# Side-chain swaps in a nanobody against CutA

A lone arginine stands among four glutamates on a mostly helical patch of CutA, a divalent-cation tolerance protein from an Opitutae bacterium. That patch was the site for the nanobody (VHH) followed here.

Target sequence: MENEIVMACTTFSNKEKAFECCRELVREQLVACAQVTGPITSSFLWDGEFCEEMEWKVEMKASIEKIGEVENAVMQLHEYELPQWVTWKVSASPEYGSWVNSGN

Starting nanobody: QVQLAESGGGLVQPGGSLRLSCSASGGDLSGVIFGWYRQAPGKQRELVASIFWGRYGFTNYADSVKGRFTISRDNVEKRVYLEMNNLKPEDTAVYYCNAKINYENYWGQGTQVTVSS

The predicted pose of the binder on its target:
Amino acid sequence: MENEIVMACTTFSNKEKAFECCRELVREQLVACAQVTGPITSSFLWDGEFCEEMEWKVEMKASIEKIGEVENAVMQLHEYELPQWVTWKVSASPEYGSWVNSGN
Amino acid sequence: QVQLAESGGGLVQPGGSLRLSCSASGGDLSGVIFGWYRQAPGKQRELVASIFWGRYGFTNYADSVKGRFTISRDNVEKRVYLEMNNLKPEDTAVYYCNAKINYENYWGQGTQVTVSS
């Protein structure tokens, strides 16, 4: 559908890295929009240990065509050995979806 | 399928300089991450520097080479360079050109850099 876009999410332990990620992705015109939310508390198991960490979440809106390039760019910018990378396809309003899919 | 060829390795004295070159062929390079890795005897292969093949080409460096090494690219010739200045004996290693796309890694054959008196 022409109004279909991709949402993507990752997290950083450092606010400045999250901002850098957003800046570089937008400057490269890989995403139409990138938003930082934080601080958040993340709970998870790592190497059998319960962890609670303060993080900053980056949420992105991108076209289906570019999401592979976005993933590559995010992985280069990321500090974690196994970073979060989660995507989901969504319907957007006609004008917003058109804006995301127009390459900006 | 990206194919990579390195050149520019050699023997150099401490404090010297060397420029590595990597030619890339095959396919569209947009969105590819190019990098230089190195492996010293008995050590694991480690990232030295990387560059994103995008509009501006943002870069990353290992702490051990910051300020001494510079990664760059030539979009027309499809080459990636590593300018290595103020070389130290601990920089001695086989240097590999790398390309990453969609979790897949493509490697060159490697070029030896030796820093010795």
């Amino acid at each position: 559908m022409e109004n279909e876009i991709v949402m993507a999410c990752t997290t950083f332990s450092n606010k400045e890295k999250a901002f850098e990620c957003c800046r570089e992705l937008v400057r490269e015109q890989l995403v139409a929009c990138a938003q930082v939310t934080g601080p958040i508390t993340s709970s998870f198991l790592w190497d059998g240990e319960f962890c609670e960490e303060m993080e900053w979440k980056v949420e992105m809106k991108a076209s289906i065509e570019k999401i592979g390039e976005v993933e590559n760019a995010v992985m280069q910018l990321h500090e974690y050995e196994l970073p979060q990378w989660v995507t989901w396809k969504v319907s957007a309003s006609p004008e917003y979806g058109s804006w995301v899919n127009s390459g900006n | 399928q990206v194919q990579l060829a390195e050149s520019g390795g050699g023997l150099v004295q401490p404090g010297g300089s060397l420029r590595l070159s990597c030619s890339a062929s095959g396919g569209d390079l947009s969105g590819v991450i190019f990098g230089w890795y190195r492996q010293a005897p008995g050590k694991q292969r480690e990232l030295v520097a990387s560059i994103f093949w995008g509009r501006y080409g943002f870069t990353n460096y290992a702490d051990s080479v910051k300020g001494r090494f510079t990664i760059s690219r030539d979009n027309v010739e499809k080459r990636v360079y590593l300018e290595m200045n103020n070389l130290k004996p601990e920089d001695t290693a086989v240097y590999y050109c790398n390309a990453k796309i969609n979790y897949e890694n493509y490697w060159g054959q490697g070029t030896q850099v030796t820093v010795s008196s």

All structures and outcomes were computed, and none was confirmed by experiment. Each candidate was made from the baseline, the best design up to that point, and compared with it. Numbering runs sequentially along each chain instead of following an antibody scheme. Swaps are always in the nanobody, whose binding loops are called CDRs.

## Arginine 55 to leucine

Arg55 in CDR2 had no contacts that could be trusted, since the starting design could not be placed reliably. With leucine, predicted binding went up, and this candidate became the baseline. Leu55 packed against the target's Glu28 and Gln29 and made a backbone hydrogen bond to Glu28. A compact, nonpolar side chain may have suited the carbon stems of those residues better than a long, charged one.

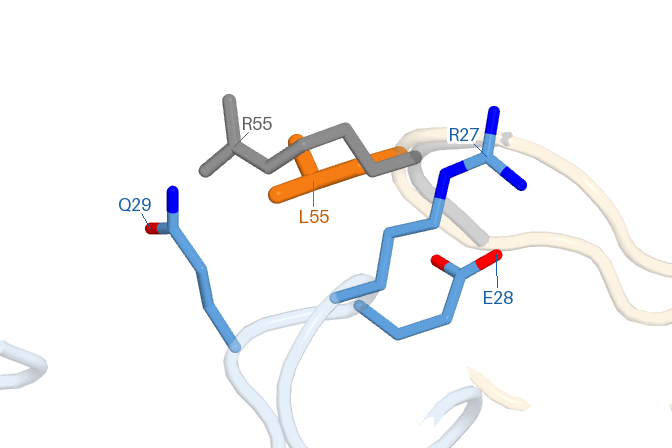
Arginine 55 to leucine beside Arg27, Glu28 and Gln29, with the old side chain gray, the new one orange and target residues blue. These views use one predicted model apiece and draw its polar contacts as dashes; the text goes by what most predictions agree on, which may be fewer bonds.

## Valine 32 to tyrosine

Val32 in CDR1 only grazed the target's Asn72. The tyrosine variant was predicted to bind about as strongly as the baseline, which stayed in place. The ring likewise just brushed Asn72, so its extra bulk apparently found no use.

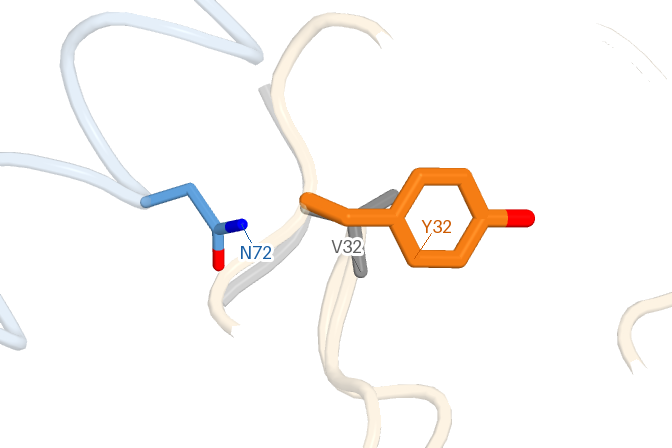
Valine 32 to tyrosine, with the target's Asn72.

## Glycine 54 to proline

Gly54 in CDR2 lay in faint contact with the target's Glu28. The outcome of proline was a large loss in predicted binding, and the swap was dropped. No reliable pose remained. Glycine permits backbone angles that other residues resist, and the loop may have depended on that freedom.

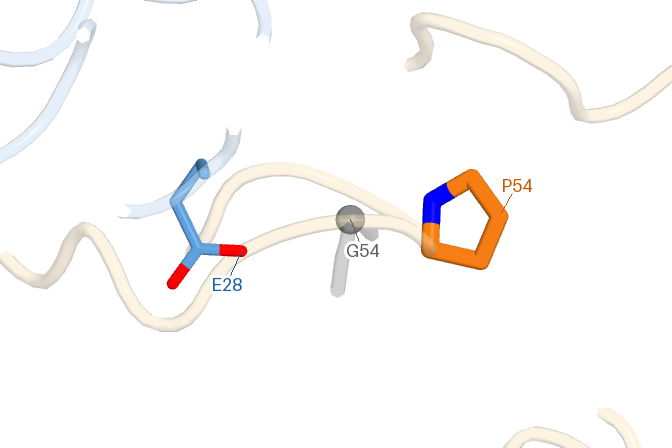
Glycine 54 to proline, with the target's Glu28.

## Isoleucine 51 to phenylalanine

Ile51 in CDR2 made only glancing contact with the target's Gln76. Phenylalanine greatly weakened modelled binding and was set aside. The nanobody lost its defined placement, which so slight a contact does not explain. This position often faces into a nanobody's core, where a ring might have disturbed the loop's support.

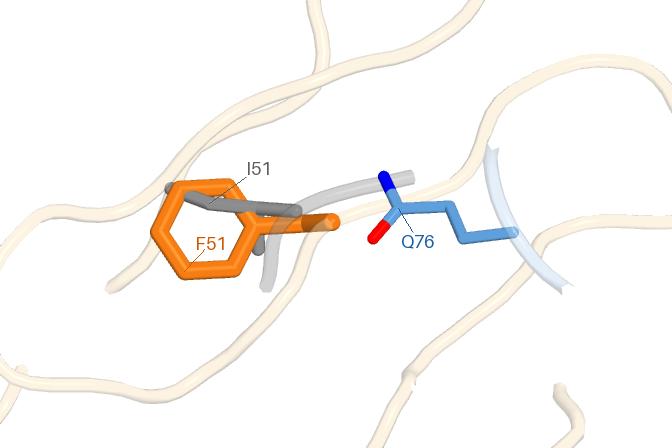
Isoleucine 51 to phenylalanine, with the target's Gln76.

## Glycine 54 to lysine

Lysine replaced the CDR2 glycine at the edge of the target's Glu28. Predicted binding fell sharply, and glycine stayed. A positive charge near a glutamate can look attractive, yet no dependable pose emerged. That both flexible lysine and rigid proline fared badly suggested a need for glycine itself.

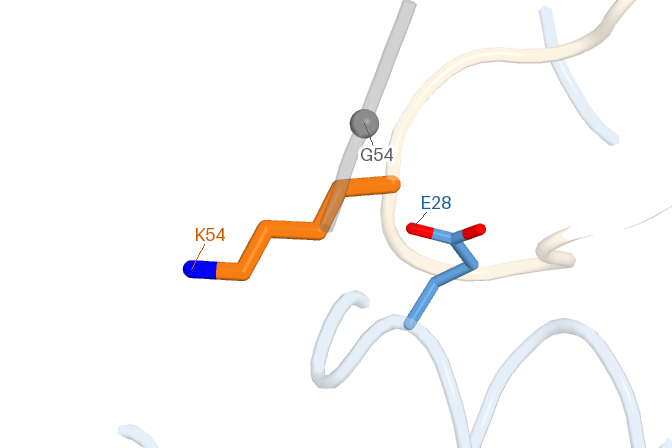
Glycine 54 to lysine, laid onto the baseline's pose beside the target's Glu28.

## Isoleucine 101 to phenylalanine

Ile101 in CDR3 scarcely reached the target's Asn72. The phenylalanine variant was predicted to bind more strongly and became the baseline. Its ring packed against the target's Glu69, although the nanobody's Gly31 lost a backbone hydrogen bond to that residue. The broader contact with the helix probably outweighed the lost bond.

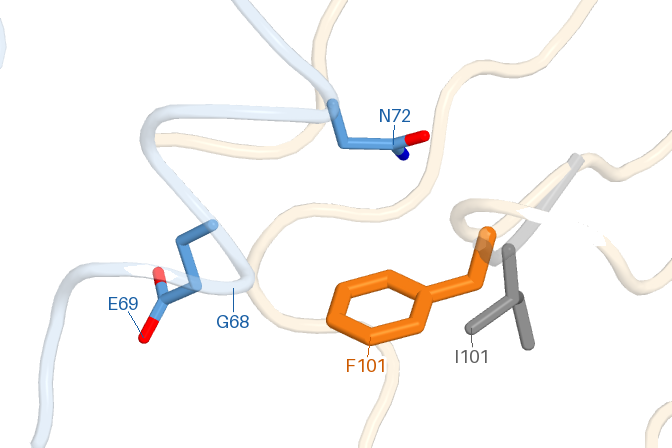
Isoleucine 101 to phenylalanine, with the target's Gly68, Glu69 and Asn72.

## Glycine 57 to tyrosine

Gly57 in CDR2 formed a backbone hydrogen bond to the target's Glu28. Tyrosine brought a steep loss in computed binding and was not kept. The candidate had no trustworthy pose. With the main chain so close to the target, a large ring may have had nowhere to go.

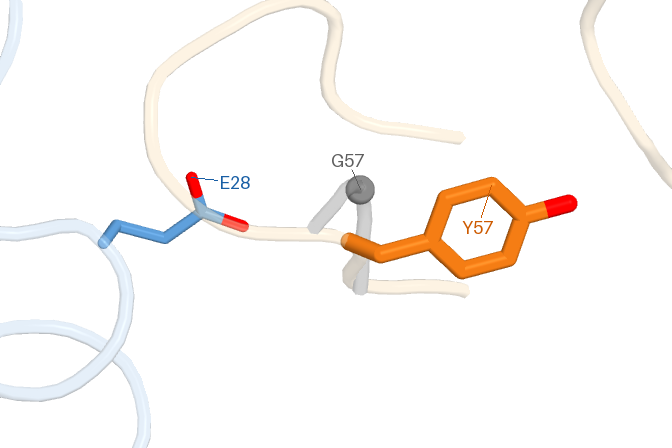
Glycine 57 to tyrosine, laid onto the baseline's pose beside the target's Glu28.

## Asparagine 102 to histidine

Asn102 in CDR3 made a backbone hydrogen bond to the target's Asn72. Histidine left predicted binding about as it was, so asparagine remained. His102 kept that bond, packed against the target's Gly68 and Glu71, and hydrogen-bonded to Glu71. The added contacts brought no evident benefit, perhaps because the shared backbone bond mattered most.

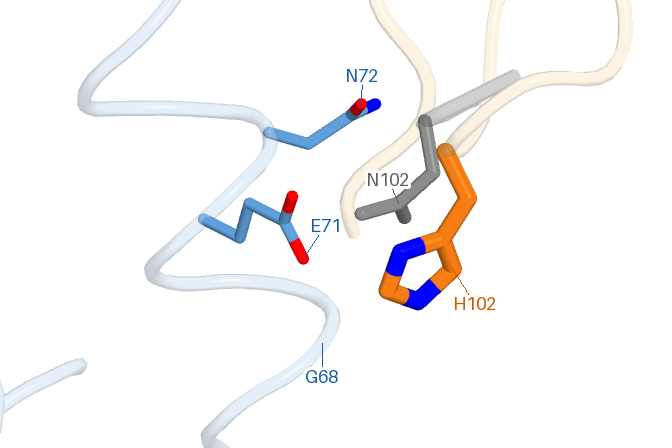
Asparagine 102 to histidine, with the target's Gly68, Glu71 and Asn72.

## Phenylalanine 58 to valine

Phe58 in CDR2 rested against the target's Glu24, Glu28, Ala73, Gln76 and Leu77, with a backbone hydrogen bond to Gln76. With valine, modelled binding went down, and the baseline stood. Val58 kept the bond but packed only against Glu24. It was probably too short to span the two helices and cover nonpolar Ala73 and Leu77.

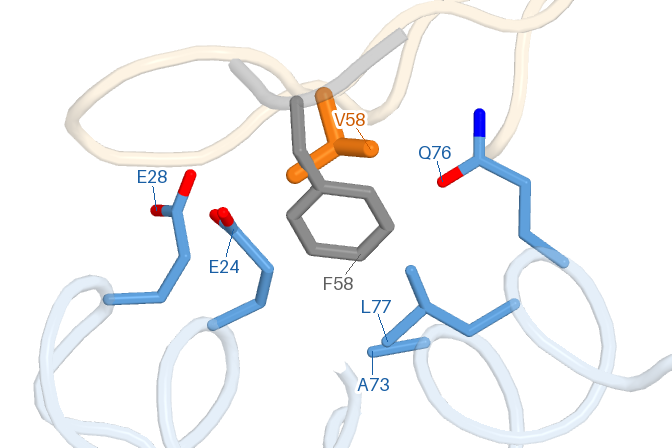
Phenylalanine 58 to valine, with the target's Glu24, Glu28, Ala73, Gln76 and Leu77.

## Serine 50 to glutamine

Ser50 in CDR2 hydrogen-bonded to the target's Gln76. The glutamine variant was expected to bind more strongly and took over as the baseline. Gln50 packed against Gln76, while Asn60 in the nanobody's framework gained a hydrogen bond to it. The longer side chain seemed to add contact while a neighbor supplied the polar partner.

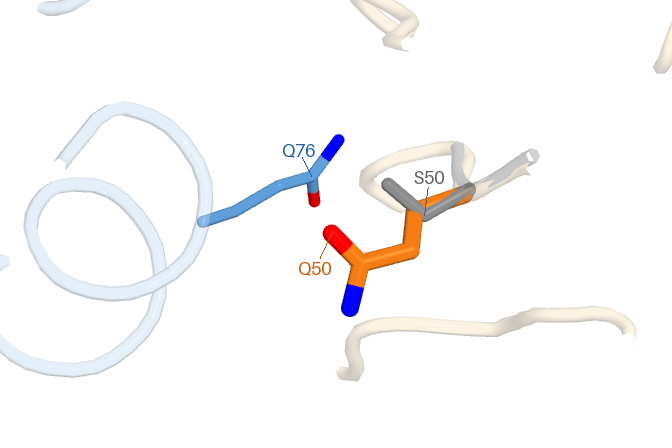
Serine 50 to glutamine, with the target's Gln76.

## Phenylalanine 101 to isoleucine and tyrosine 103 to arginine

In CDR3, Phe101 packed against the target's Glu69 and Asn72, and Tyr103 hydrogen-bonded to its Glu71. The outcome of swapping both was a large predicted loss, and neither change was kept. No convincing pose was found. Isoleucine had supported a pose earlier, which cast some suspicion on arginine, but the two effects could not be separated.

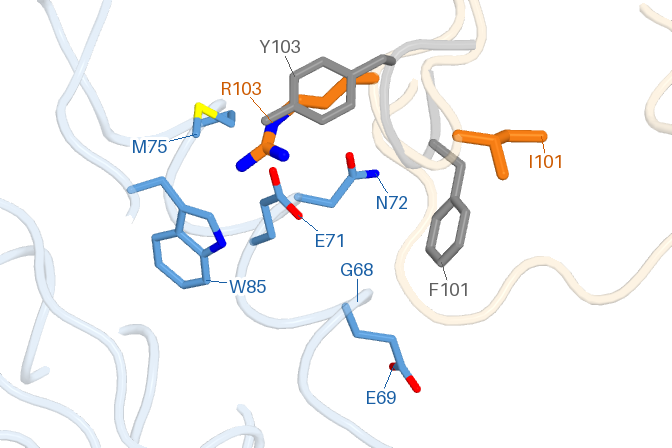
Phenylalanine 101 to isoleucine and tyrosine 103 to arginine, laid onto the baseline's pose near the target's Gly68, Glu69, Glu71 and Asn72.

## Valine 32 to tyrosine and glutamate 104 to valine

Val32 in CDR1 still skimmed the target's Asn72, and Glu104 in CDR3 had no lasting contact. Together the swaps strengthened predicted binding, and both entered the baseline. Contacts did not explain the gain, as Tyr32 merely brushed Asn72 and Val104 made no consistent contact. Removing a negative charge near an acidic site may have helped. Tyrosine alone had been neutral, but on an earlier baseline, so the credit remained uncertain.

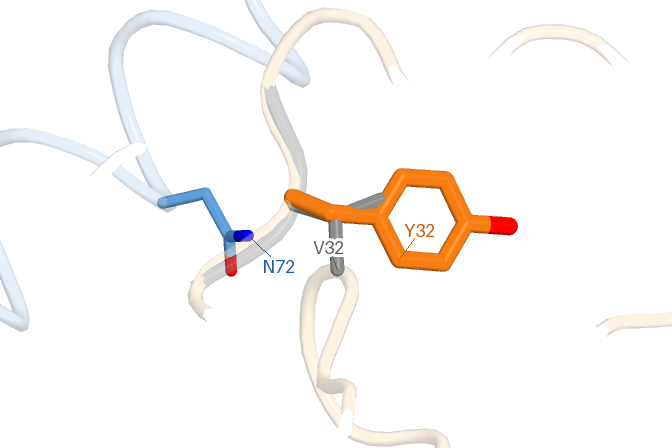
Valine 32 to tyrosine, one of the paired swaps, with the target's Asn72.

## Glycine 31 to leucine and isoleucine 33 to lysine

In CDR1, Gly31 made a backbone hydrogen bond to the target's Asn72, and Ile33 packed against Asn72 and Gln76. Computed binding dropped steeply with the pair, which was discarded. The nanobody no longer settled into a reliable pose. Leucine could have crowded the backbone contact, lysine could have buried a charge, or both.

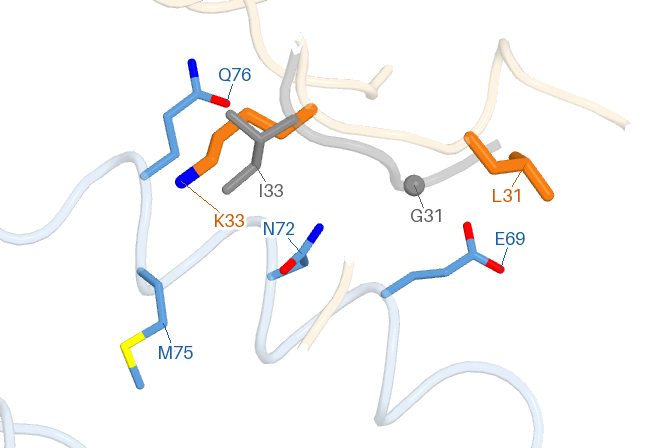
Glycine 31 to leucine and isoleucine 33 to lysine, laid onto the baseline's pose near the target's Glu69, Asn72, Met75 and Gln76.

## Glycine 54 to arginine

Arginine took the place of Gly54, the CDR2 residue that lightly touched the target's Glu28. This variant was predicted to bind far less strongly, and the baseline held. As with proline and lysine, no credible pose survived. The common cause was probably a lack of room for a side chain or a backbone shape that required glycine.

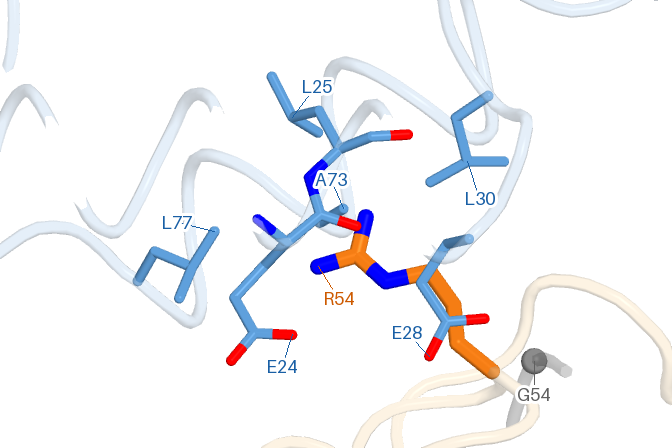
Glycine 54 to arginine, laid onto the baseline's pose near the target's Glu24, Glu28, Leu30 and Ala73.

## Phenylalanine 58 to tryptophan

Phe58 bridged the helices, from the target's Glu24 and Glu28 to Ala73, Gln76 and Leu77. Tryptophan produced a large loss in modelled binding and was rejected. It retained most of that packing but lost both the packing and the backbone bond with Gln76. Elsewhere in the nanobody, Gln50 traded packing on Gln76 for a hydrogen bond, Phe52 lost its backbone bond to Gln76, and Ile33 stopped packing on the target's Asn72. The larger ring seemed to push its neighbors out of position.

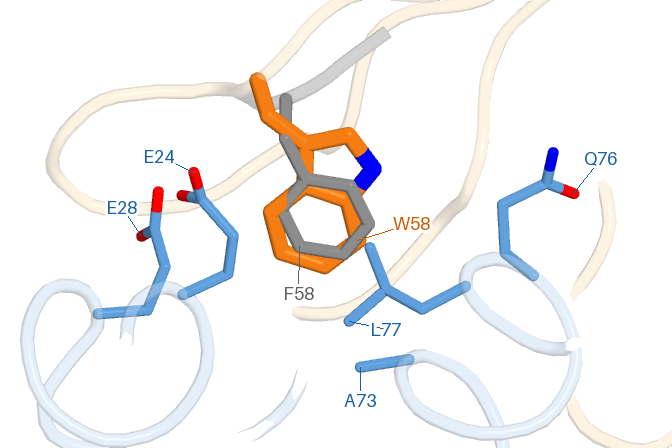
Phenylalanine 58 to tryptophan, with the target's Glu24, Glu28, Ala73, Gln76 and Leu77.

## Glutamine 50 to leucine and phenylalanine 58 to tyrosine

Both CDR2 residues leaned on the target's Gln76, and Phe58 also covered Glu24, Glu28, Ala73 and Leu77. The double swap severely weakened predicted binding and was not carried forward. It left no well-defined pose. Tyrosine's hydroxyl might have fitted poorly in a snug space, or leucine might have removed useful polarity beside Gln76, but neither was tested alone.

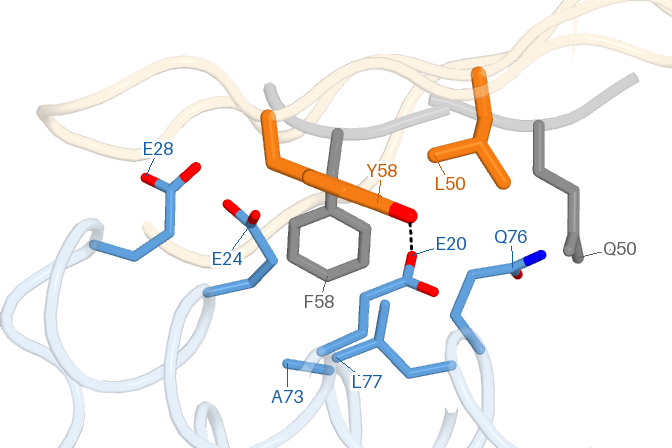
Glutamine 50 to leucine and phenylalanine 58 to tyrosine, with target residues including Glu24, Glu28, Ala73, Gln76 and Leu77.

## Tyrosine 32 to phenylalanine

Tyr32 in CDR1 had only a marginal contact with the target's Asn72. With phenylalanine, predicted binding stayed put, and tyrosine was retained. The contact was just as faint, suggesting that the hydroxyl contributed little.

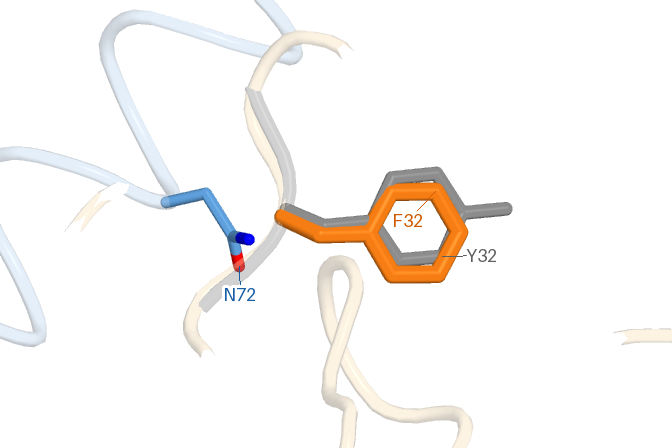
Tyrosine 32 to phenylalanine, with the target's Asn72.

## Isoleucine 33 to tyrosine

Ile33 in CDR1 sat against the target's Asn72 and Gln76. The tyrosine variant was expected to bind much less strongly and was passed over. It could not be placed with confidence. Like lysine in the earlier pair, tyrosine is longer and more polar than isoleucine, and it may not have fitted against the helix.

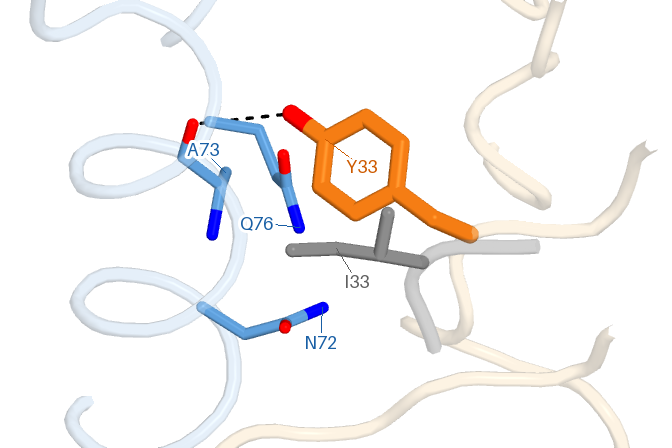
Isoleucine 33 to tyrosine, with the target's Asn72, Ala73 and Gln76.

## Leucine 55 to asparagine

Leu55 in CDR2 packed against the target's Glu28 and Gln29, with a backbone hydrogen bond to Glu28. The outcome of asparagine was a loss in predicted binding, so leucine stayed. Asn55 kept those contacts, and the nanobody even gained hydrogen bonds from Tyr56 to the target's Arg27 and from the Phe58 backbone to Glu28. The contacts therefore did not explain the loss, though leucine's advantage over both asparagine and arginine pointed to a nonpolar preference.

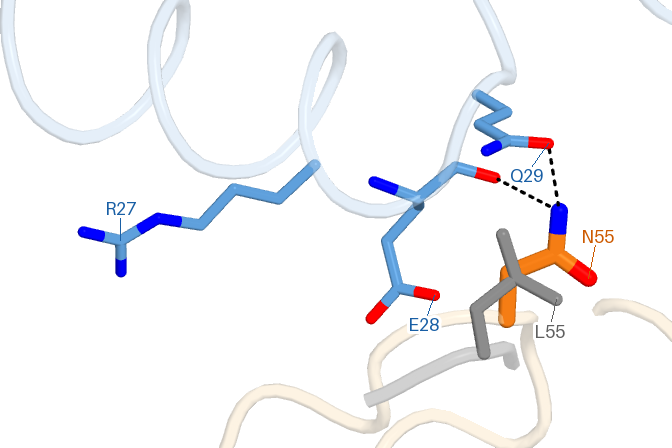
Leucine 55 to asparagine, with the target's Arg27, Glu28 and Gln29.

## What CutA wants from a binder

The best design carried valine 32 to tyrosine, serine 50 to glutamine, arginine 55 to leucine, isoleucine 101 to phenylalanine and glutamate 104 to valine. It was predicted to bind far better than the start, with moderate confidence in its interface.

Final nanobody: QVQLAESGGGLVQPGGSLRLSCSASGGDLSGYIFGWYRQAPGKQRELVAQIFWGLYGFTNYADSVKGRFTISRDNVEKRVYLEMNNLKPEDTAVYYCNAKFNYVNYWGQGTQVTVSS

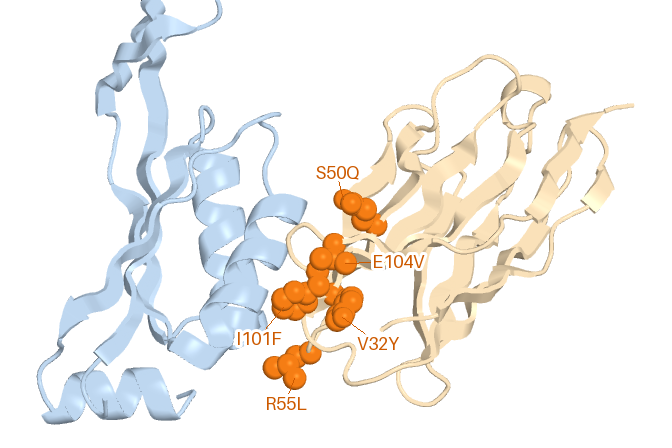
The final complex, with the target pale blue, the nanobody pale orange and the side chains that differ from the start as orange spheres.

The modelled interface centered on the target's Glu28, Asn72 and Gln76. Glu28 made hydrogen bonds with the backbone of the nanobody's residues 55 to 57, and Asn72 with that of Gly31, Lys100 and Asn102. Gln76 bonded to the nanobody's Asn60 and to the backbone of Phe52 and Phe58, two rings that also packed against the target's Ala73. At the edge, the nanobody's Tyr103 bonded to the target's Glu71.

Around those bonds, the predictions favored closely fitted, uncharged side chains: phenylalanine at 58 to span the helices, leucine at 55 over Glu28 and Gln29, phenylalanine at 101 against Gly68 and Glu69, and glutamine at 50 and isoleucine at 33 beside Gln76. They favored keeping glycine at 54 and 57, while positions 32 and 102 tolerated the alternatives tried. They argued against aromatic rings at 33 or 51, a smaller or larger residue at 58, and adding lysine or arginine simply because the site is acidic.